A Cro/C1-type domain and the antibody loops that meet its arginine

The most distinctive residue at this site is an arginine near the start of the target chain. It sits in a strand, with aspartates and glutamates close by, so a binder here faces positive and negative charge side by side. The target is the HTH cro/C1-type domain-containing protein from Desulforamulus; domains of this family are best known for binding DNA. The binder is an antibody Fv with a heavy chain (HC) and a light chain (LC).

Target sequence: MVMQLRSLLKHIVDDRGLSIQQVAKDIDYDINAVEELYYDEMDCYPRELVAKLCTYLGIPVSDLFGLEGE

Starting binder, HC then LC: VH: QVQLVQSGAEVKKPGASVKVSCKASGYNFRDHRINWVRQATGQGLEWMGGMAPYNGKAGYAQKFQGRVTMTTNTAISTAYMELSSLRSEDTAVYYCVRKAPKYRGKVVLYYYDPWGQGTLVTVSS VL: QSVLTQPPSASGTPGQRVTISCSGSSSNIGSGNVSWYQQLPGTAPKLLIYSNNNRPSGVPDRFSGSKSGTSASLAIGGLQSEDEADYYCAATPSGSRHVWVFGGGTRLTVL

Structure prediction before any mutation:
């Protein structure tokens, strides 16, 4: 079984009380792409977006993503 | 309490269209996909499609491609399913249902809850 | 014609354990997660089990789910007259993160 990759961005951002609009502004990245990742609707992840988010949030890449499990 | 409340029963003639509404409450409507499932009398459940409210992007089951349109009005937390060129075979109860995540550490579980109460659409000549 | 195969009927007496099978393929159950729904007469389906073996809050622990290979099973222990309903399994096909497929349903009778 190949588990599906899922974005944890919404969970992280909401838990910290951050606005996704402010996050997109602070990392200087296209809001539509940030929103797509936030809502776990992005199929292909830009290297730059992932790097900027992890840097901004102070997290490793491994914290940004999870797997659909059981 | 999370709820999906659907519009009332409809009677239509073949060739007409129907638009069923589904009003959400108890959560942020933009957060979760809405799916539409139908059930003909005495038959099983059939997935029709689903959509993401935050950007309005929908995906449809192949059987309904070209006849179904799924939209939202996020200002009133409402999803819509419109089915055109109705036939007698489209007589069914139509349900909306939310797809939501549950987070357990780095594991994500998805569940489909709640379901709307259903909307009977009868197509008769 | 449902994508997933369930027996059309099942029966048991109060207090017994009943299982309902759901047979699929490597492209759905084999690669994805299974959920189960109870539909009482004249009502909307209600979630019983999600992600193969998880019970949502409010579902009694006598309901349990399992998955092995390309098949899934719903078990109902301590059968009660209120359990008389239609039961549906559902799964997501592999490579399709938003597509959903159903079994044909099983009518459970409590004798």
């Amino acid at each position: 079984m190949v588990m599906q990759l899922r974005s944890l961005l919404k969970h992280i951002v909401d838990d910290r009380g951050l606005s996704i609009q402010q996050v997109a502004k602070d990392i200087d990245y296209d809001i539509n792409a940030v929103e797509e990742l936030y809502y776990d609707e992005m199929d292909c992840y830009p290297r730059e977006l992932v790097a900027k988010l992890c840097t901004y949030l102070g997290i490793p890449v491994s914290d940004l993503f999870g797997l659909e499990g059981e | 309490q999370v709820q999906l409340v659907q519009s009332g029963a409809e009677v239509k003639k073949p060739g007409a269209s129907v638009k069923v509404s589904c009003k959400a409450s108890g959560y942020n409507f933009r957060d979760h996909r809405i799916n539409w499932v139908r059930q003909a009398t005495g038959q099983g459940l059939e997935w029709m499609g689903g959509m993401a409210p935050y950007n309005g992007k929908a995906g449809y089951a192949q059987k309904f491609q070209g006849r179904v349109t799924m939209t939202t009005n996020t200002a009133i937390s409402t999803a819509y399913m419109e089915l055109s060129s109705l036939r007698s075979e489209d007589t069914a109860v139509y349900y909306c249902v939310r797809k939501a995540p549950k987070y357990r550490g780095k594991v994500v579980l998805y569940y489909y809850d709640p379901w709307g109460q259903g909307t009977l659409v009868t197509v008769s000549s | 014609q449902s994508v997933l195969t369930q027996p059309p009927s099942a029966s048991g007496t109060p207090g017994q354990r009943v299982t309902i099978s759901c047979s699929g393929s490597s492209s759905n159950i084999g690669s994805g997660n299974v959920s189960w729904y109870q539909q009482l007469p004249g009502t909307a389906p209600k979630l019983l089990i999600y992600s193969n073996n998880n019970r949502p809050s409010g579902v009694p622990d006598r309901f349990s789910g399992s998955k092995s290979g390309t098949s899934a099973s719903l078990a109902i222990g301590g059968l009660q007259s209120e359990d008389e309903a239609d039961y549906y399994c559902a799964a997501t096909p592999s490579g399709s993160r938003h597509v959903w497929v159903f079994g044909g349903g099983t009518r459970l009778t409590v004798l």

Numbering runs sequentially along each chain. Every structure and every outcome below is computed; nothing has been measured.

That arginine is R6. In the starting model, HC Y110 and V108 lie against it, while HC K99 and LC R97 bring like charge near it. HC D31 forms a salt bridge with the target's K10, HC R30 with E35, HC R33 with E41, and HC K106 with D63. HC Y54 rests on E35, Y39 and E41. Each mutant below is compared with the current lead, which at first is the starting design.

How does LC S51K, in CDR-L2, change predicted binding?

Prediction: impaired binding, by a plain margin, so the starting design stays the lead. S51 has only slight contact with the target's G69 and E70, and K51 lies against both. The mutant also loses the hydrogen bond from the LC N33 side chain to the backbone of G69. That loss may contribute, but the extra contact at position 51 does not explain a poorer result.

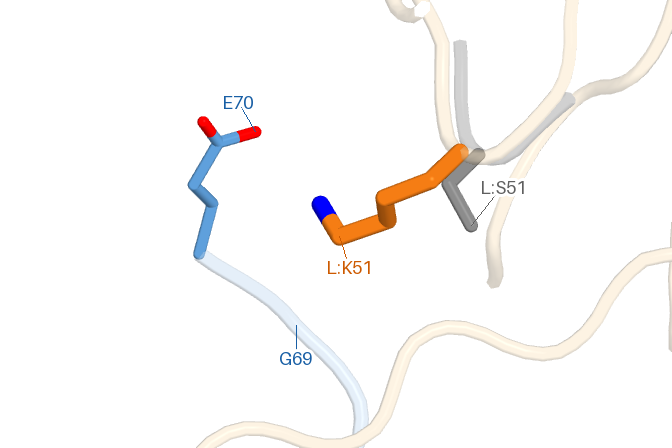
LC S51K beside the target's G69 and E70, with the old side chain in gray, the new one in orange and the target's residues in blue. Here and below, any dashes link polar atoms that lie close in one sampled model; the text goes by what most predictions agree on, which may be fewer bonds.

Is the HC Y110D mutant, changed in CDR-H3, a poorer predicted binder of the target than the current lead?

Prediction: no, it is a better binder, by a plain margin, and it becomes the current lead. Y110 lies against the target's R6 and E68 and hydrogen-bonds to D40. D110 gives those up for a salt bridge with R6, and LC R97 loses its salt bridge with D43. The likely gain is the pairing of opposite charges at R6, which seems to outweigh having an acid near E68.

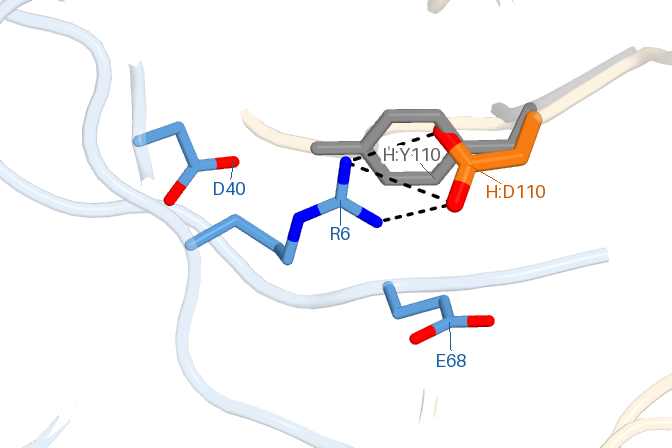
HC Y110D with the target's R6, D40 and E68.

Could HC V107W, in CDR-H3, cost the binder some of its predicted grip on the target?

Prediction: yes, the grip loosens, and by a wide margin; the Y110D mutant remains the lead. V107 is a modest side chain resting against the target's G69. With tryptophan there, the model no longer places the binder dependably, so there are no new contacts to read. The much larger side chain may simply not fit where valine does.

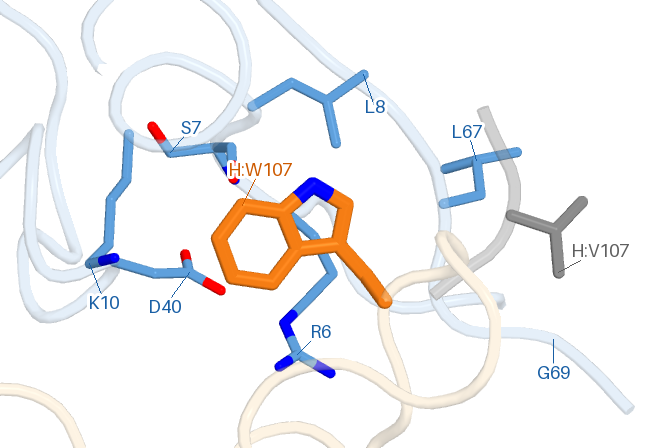
HC V107W laid onto the earlier design's pose, with the target's R6, S7, L8, K10, D40, L67 and G69.

What do HC V108H, in CDR-H3, and LC R97Y, in CDR-L3, do to predicted binding when made together?

Prediction: impaired binding, by a wide margin, and the lead does not change. V108 touches the target's R6, and its backbone hydrogen-bonds to the backbone of L67 and G69. H108 still touches R6 and gains a hydrogen bond to D40, but those backbone bonds go. R97 has a salt bridge with D40; Y97 keeps only the hydrogen bond to D40's backbone. HC K106 also loses its bonds to the backbone of S62 and L67. Losing the charge pair at D40 probably hurts, though the two replacements cannot be separated.

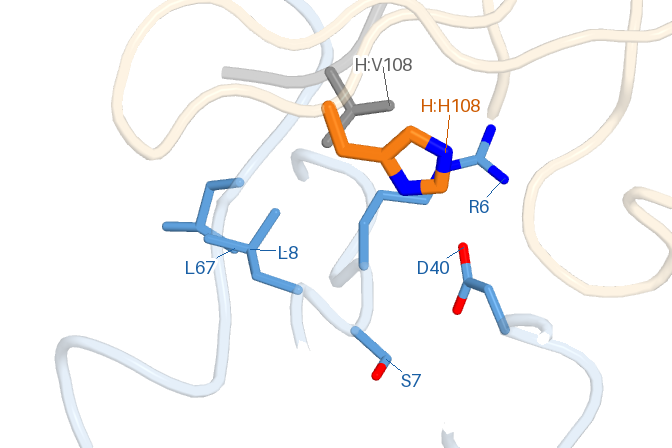
HC V108H with the target's R6, S7, L8, D40 and L67.

Is the HC P101G mutant, changed in CDR-H3, a poorer predicted binder than the current lead?

Prediction: yes, a much poorer binder, so the lead stays. P101 makes only marginal contact with the target's R6, so little direct contact is at stake. Yet the mutant's placement on the target cannot be trusted. Glycine is far more flexible than proline, and a looser CDR-H3 is a plausible reason.

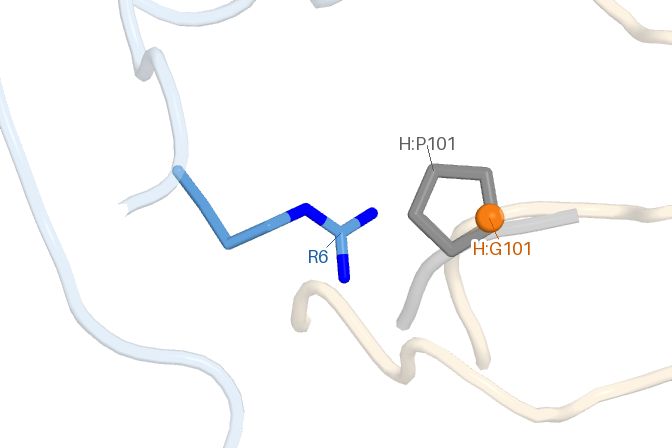
HC P101G laid onto the earlier design's pose, with the target's R6.

Could HC D31T, in CDR-H1, and HC Y54V, in CDR-H2, together cost the binder some of its predicted grip?

Prediction: yes, the grip loosens by a wide margin, and the lead is kept. D31 has a salt bridge with the target's K10; T31 touches K10 and Y39 but carries no charge. V54 still reaches E35, Y39 and E41, as Y54 does, with a smaller side chain. HC N55 even gains a hydrogen bond to E36. The lost charge pair at K10 is the clearest deficit, but this mutant does not show which replacement matters more.

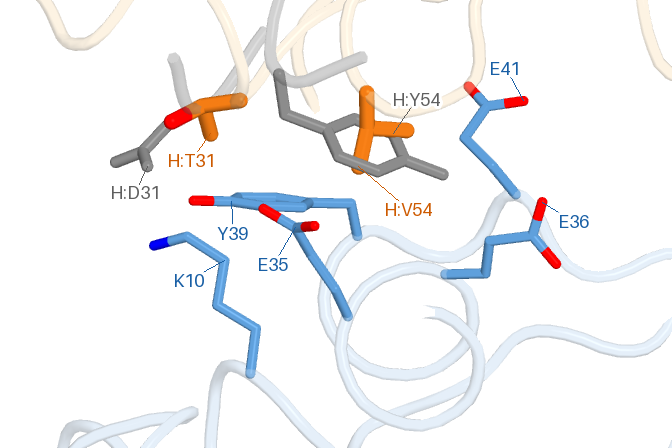
HC D31T and HC Y54V with the target's K10, E35, E36, Y39 and E41.

How does predicted binding respond to HC D31G and HC R33K, both in CDR-H1?

Prediction: impaired binding, again by a wide margin, with no change of lead. G31 has no side chain to pair with the target's K10 and only grazes Y39. K33 keeps the salt bridge with E41 that R33 makes. Elsewhere, HC V107 lets go of G69, HC L109 of E70, and LC N52 loses its hydrogen bond to E70. The missing acid opposite K10 is a likely part of the cost, but the pair leaves the share of each replacement open.

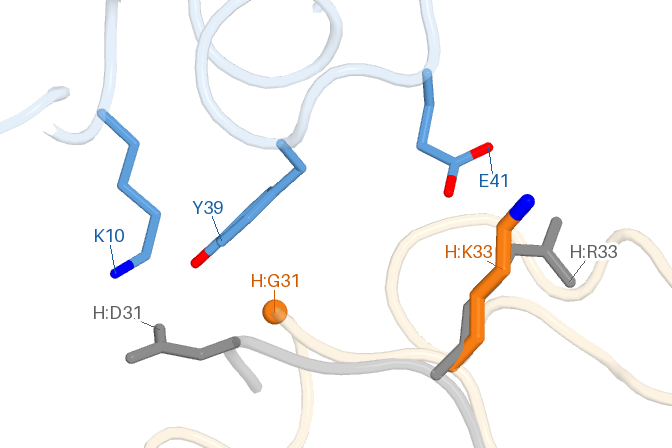
HC D31G and HC R33K with the target's K10, Y39 and E41.

Is the mutant with HC R33K alone a poorer predicted binder than the current lead?

Prediction: yes, a poorer binder, by a plain margin, so R33 stays. Since this loss is smaller than that of the previous mutant, D31G appears to add harm of its own. K33 again keeps its salt bridge with the target's E41, so the contacts at this position do not explain the drop. The model does lose the LC R97 salt bridge with D40 and the LC N52 hydrogen bond to E70, but why a lysine in CDR-H1 would cause that is unclear.

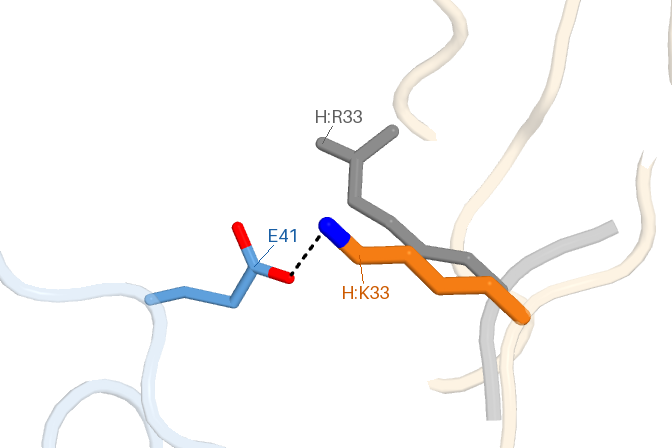
HC R33K with the target's E41.

Could HC R30K, in CDR-H1, and LC N53S, in CDR-L2, cost the binder some of its predicted grip?

Prediction: no, the grip tightens, by a plain margin, and this mutant becomes the current lead with both replacements carried forward. R30 has a salt bridge with the target's E35; K30 gives it up and lies against Y39 instead. N53 only brushes E70, and S53 has no lasting contact. The contacts do not explain the gain, and the replacements arrive together, so neither can be credited.

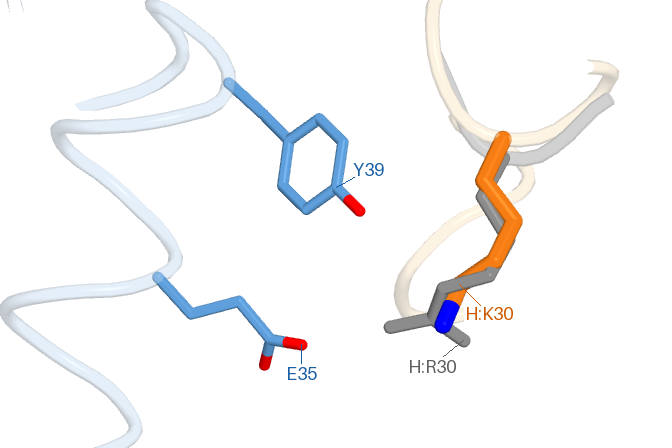
HC R30K with the target's E35 and Y39.

What happens to predicted binding with HC Y54N, in CDR-H2, and HC K106Y, in CDR-H3?

Prediction: impaired binding, by a wide margin, so the lead holds. Y54 covers the target's E35, Y39 and E41. K106 touches L8 and D63, forms a salt bridge with D63, and bonds to the backbone of S62 and L67. With both replaced, no reliable placement on the target remains. Tyrosine cannot supply lysine's positive charge opposite D63, which may matter, but the effects of the two replacements stay entangled.

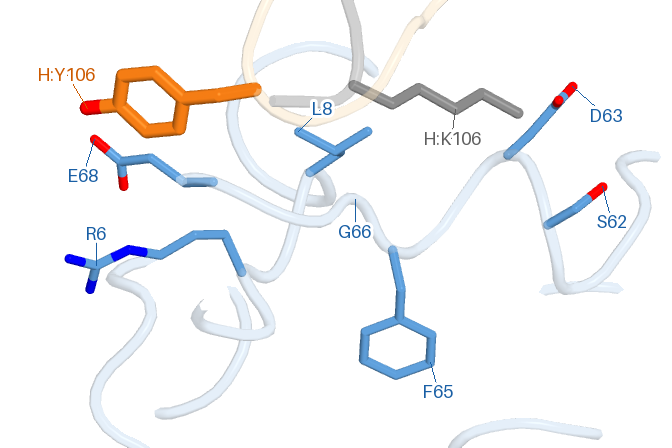
HC K106Y with the target's R6, L8, S62, D63, F65, G66 and E68.

Is the mutant with HC D31N alone, in CDR-H1, a poorer predicted binder than the current lead?

Prediction: yes, a much poorer binder, and D31 stays. Asparagine is close to aspartate in size but uncharged. The salt bridge with the target's K10 disappears, N31 finds no stable partner, and the binder shifts to a different position, with HC K30 leaving Y39. With only this residue changed, the negative charge itself looks important.

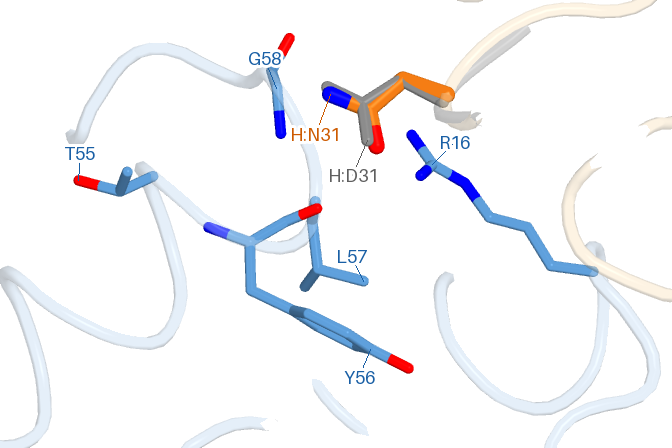
HC D31N, with the old binder laid onto the new pose, and the target's R16, T55, Y56, L57 and G58.

Could HC Y103F and HC V108S, both in CDR-H3, cost the binder some of its predicted grip?

Prediction: yes, the grip loosens by a wide margin, and the lead is unchanged. F103 still rests against the target's L8, as Y103 does. S108 still touches R6 and keeps the backbone bonds to L67 and G69. The one listed loss is distant: the LC N52 hydrogen bond to E70. Serine is smaller and more polar than valine, and phenylalanine lacks tyrosine's hydroxyl, but the contacts do not account for so large a drop.

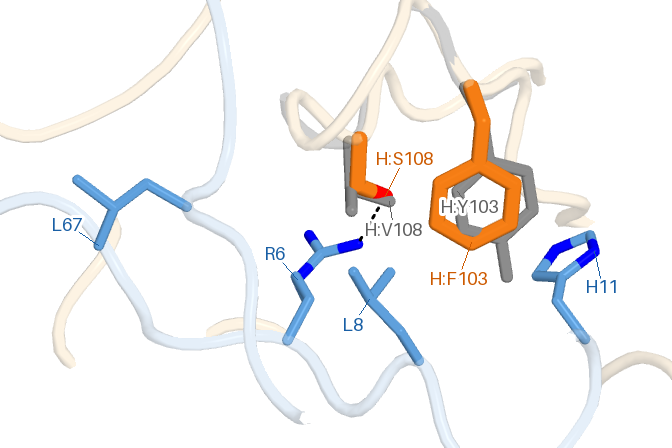
HC Y103F and HC V108S with the target's R6, L8, H11 and L67.

How does LC N33W, in CDR-L1, change predicted binding?

Prediction: improved binding, by a plain margin, and this mutant becomes the current lead. The N33 side chain hydrogen-bonds to the backbone of the target's G69. W33 gives that up but lies against M1, M3, E68, G69 and E70, and hydrogen-bonds to E68. LC S51 also settles against E70, while HC L109 leaves G69. The likely reason is the broad aromatic surface, which suits the methionines and still allows a polar bond.

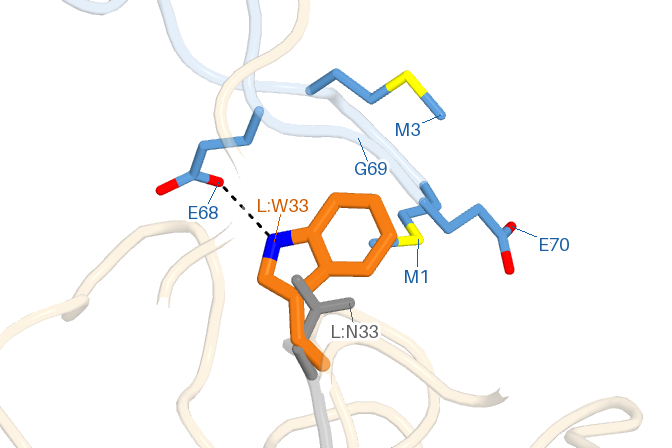
LC N33W with the target's M1, M3, E68, G69 and E70.

Is the mutant with HC A52L, in CDR-H2, and LC S53Y, in CDR-L2, a poorer predicted binder than the current lead?

Prediction: yes, a poorer binder, by a plain margin, so the lead stays. Both larger side chains find something to touch: L52 lies against the target's E41 and Y53 against E70. LC R97 also gains a salt bridge with E41. In exchange, HC K30 leaves Y39 and HC Y54 leaves E41. The added bulk may disturb those neighbors, but the pair does not reveal which replacement is at fault.

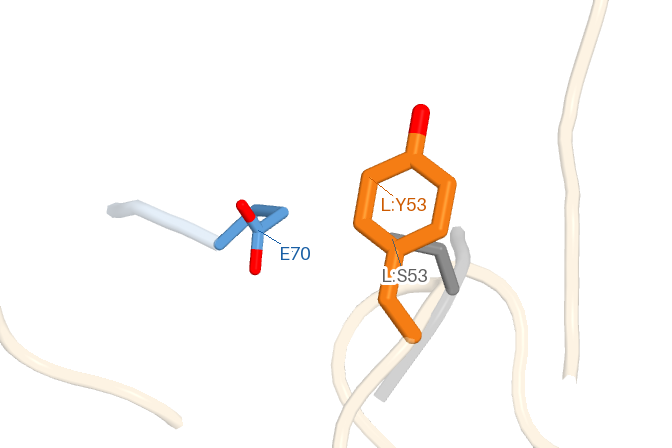
LC S53Y with the target's E70.

Could HC L109E, in CDR-H3, cost the binder some of its predicted grip?

Prediction: yes, the grip loosens, by a plain margin, and L109 is retained. L109 rests against the target's E70, and E109 touches both G69 and E70. More contact does not help here, probably because the new side chain sets a negative charge beside the target's own.

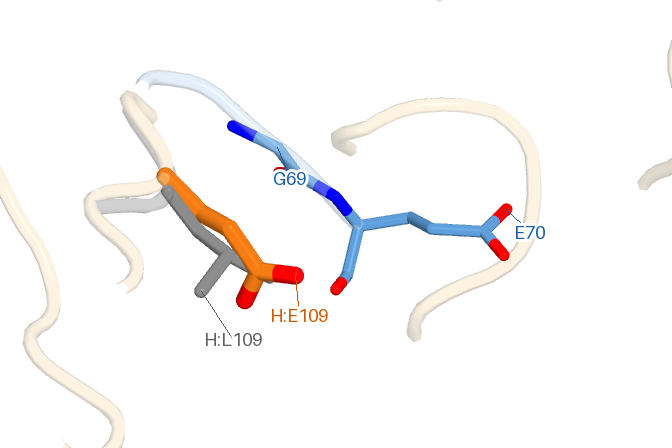
HC L109E with the target's G69 and E70.

What does HC L109R, at the same CDR-H3 position, do to predicted binding?

Prediction: essentially unchanged binding, so the lead keeps L109. R109 still lies against the target's E70 and adds a hydrogen bond to its backbone, while LC S51 loses its contact with E70. That exchange may explain the even result. Arginine's positive charge at least avoids the clash of like charges that glutamate brings.

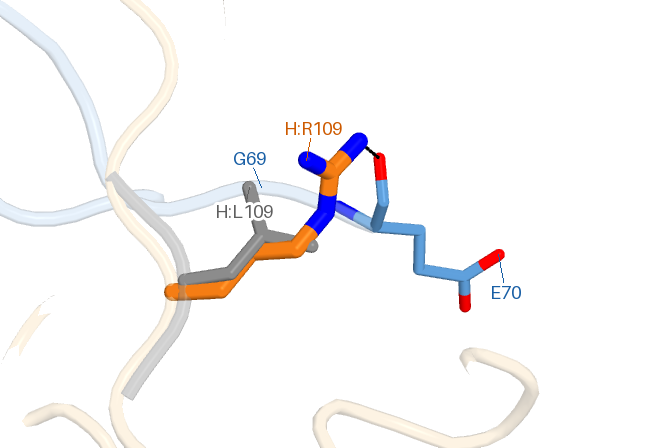
HC L109R with the target's G69 and E70.

Is the mutant with HC D31Q, in CDR-H1, and LC S94Y, in CDR-L3, a poorer predicted binder than the current lead?

Prediction: yes, a much poorer binder, and neither replacement is kept. Q31 still touches the target's K10 and hydrogen-bonds to K10 and Y38, but the salt bridge is gone. The S94 side chain hydrogen-bonds to E68 and to the backbone of V2; Y94 trades both bonds for contact with M1, V2 and M3. HC K30 also leaves Y39, and LC W33 leaves M1. Losing the charge at position 31 probably contributes, though the share due to S94Y is unknown.

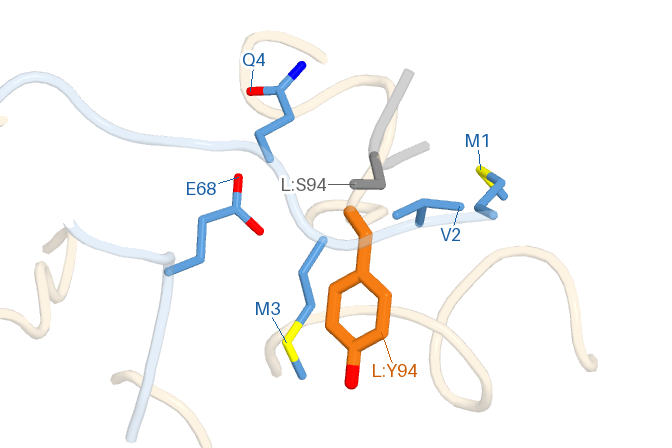
LC S94Y with the target's M1, V2, M3, Q4 and E68.

The overall best design is therefore the LC N33W mutant, which also carries HC Y110D, HC R30K and LC N53S. It is predicted to bind far better than the starting design.

Final binder, HC then LC: VH: QVQLVQSGAEVKKPGASVKVSCKASGYNFKDHRINWVRQATGQGLEWMGGMAPYNGKAGYAQKFQGRVTMTTNTAISTAYMELSSLRSEDTAVYYCVRKAPKYRGKVVLDYYDPWGQGTLVTVSS VL: QSVLTQPPSASGTPGQRVTISCSGSSSNIGSGWVSWYQQLPGTAPKLLIYSNSNRPSGVPDRFSGSKSGTSASLAIGGLQSEDEADYYCAATPSGSRHVWVFGGGTRLTVL

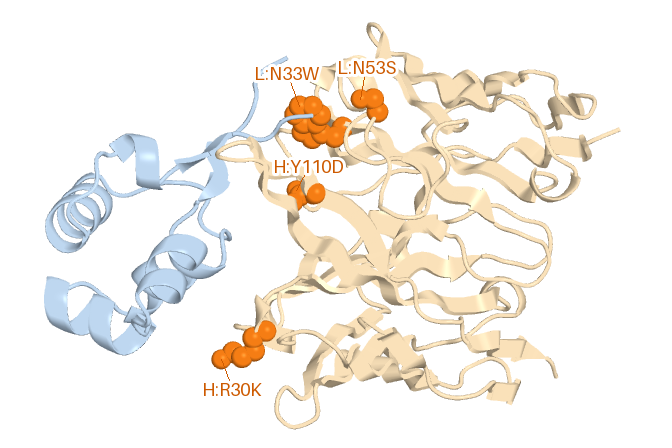
The whole final complex, with the target in pale blue, the binder in pale orange and the side chains that differ from the start as orange spheres.

What does this target want from a binder? The predictions favor, above all, an acid at HC 31 facing the target's K10. Asparagine alone fails there, and threonine, glycine and glutamine all appear in mutants that fall a long way. They also favor arginine over lysine at HC 33, opposite E41, although both form the salt bridge.

In CDR-H3, the predictions favor aspartate at HC 110, where it pairs with R6. They favor keeping valine at HC 107 rather than tryptophan, and proline at HC 101 rather than glycine. Near E70, HC 109 accepts leucine or arginine equally well, while glutamate is best avoided. On the light chain, a large aromatic at LC 33 is favored over asparagine, covering M1 and M3 while bonding to E68. Bulk is not welcome everywhere, and lysine at LC 51 is disfavored.

Other positions call for more caution, because their replacements were only tried in pairs. Keeping tyrosine at HC 54 and 103, lysine at HC 106, valine at HC 108, serine at LC 94 and arginine at LC 97 is the safer reading, but no single replacement proves the need for any of them. Likewise, lysine at HC 30 and serine at LC 53 are favored as a pair, with the credit unresolved, and the poor result for leucine at HC 52 with tyrosine at LC 53 cannot be assigned to either. The broad lesson is to match each charge on this surface with its opposite, save aromatic bulk for the methionines, and not to assume that more contact means better predicted binding.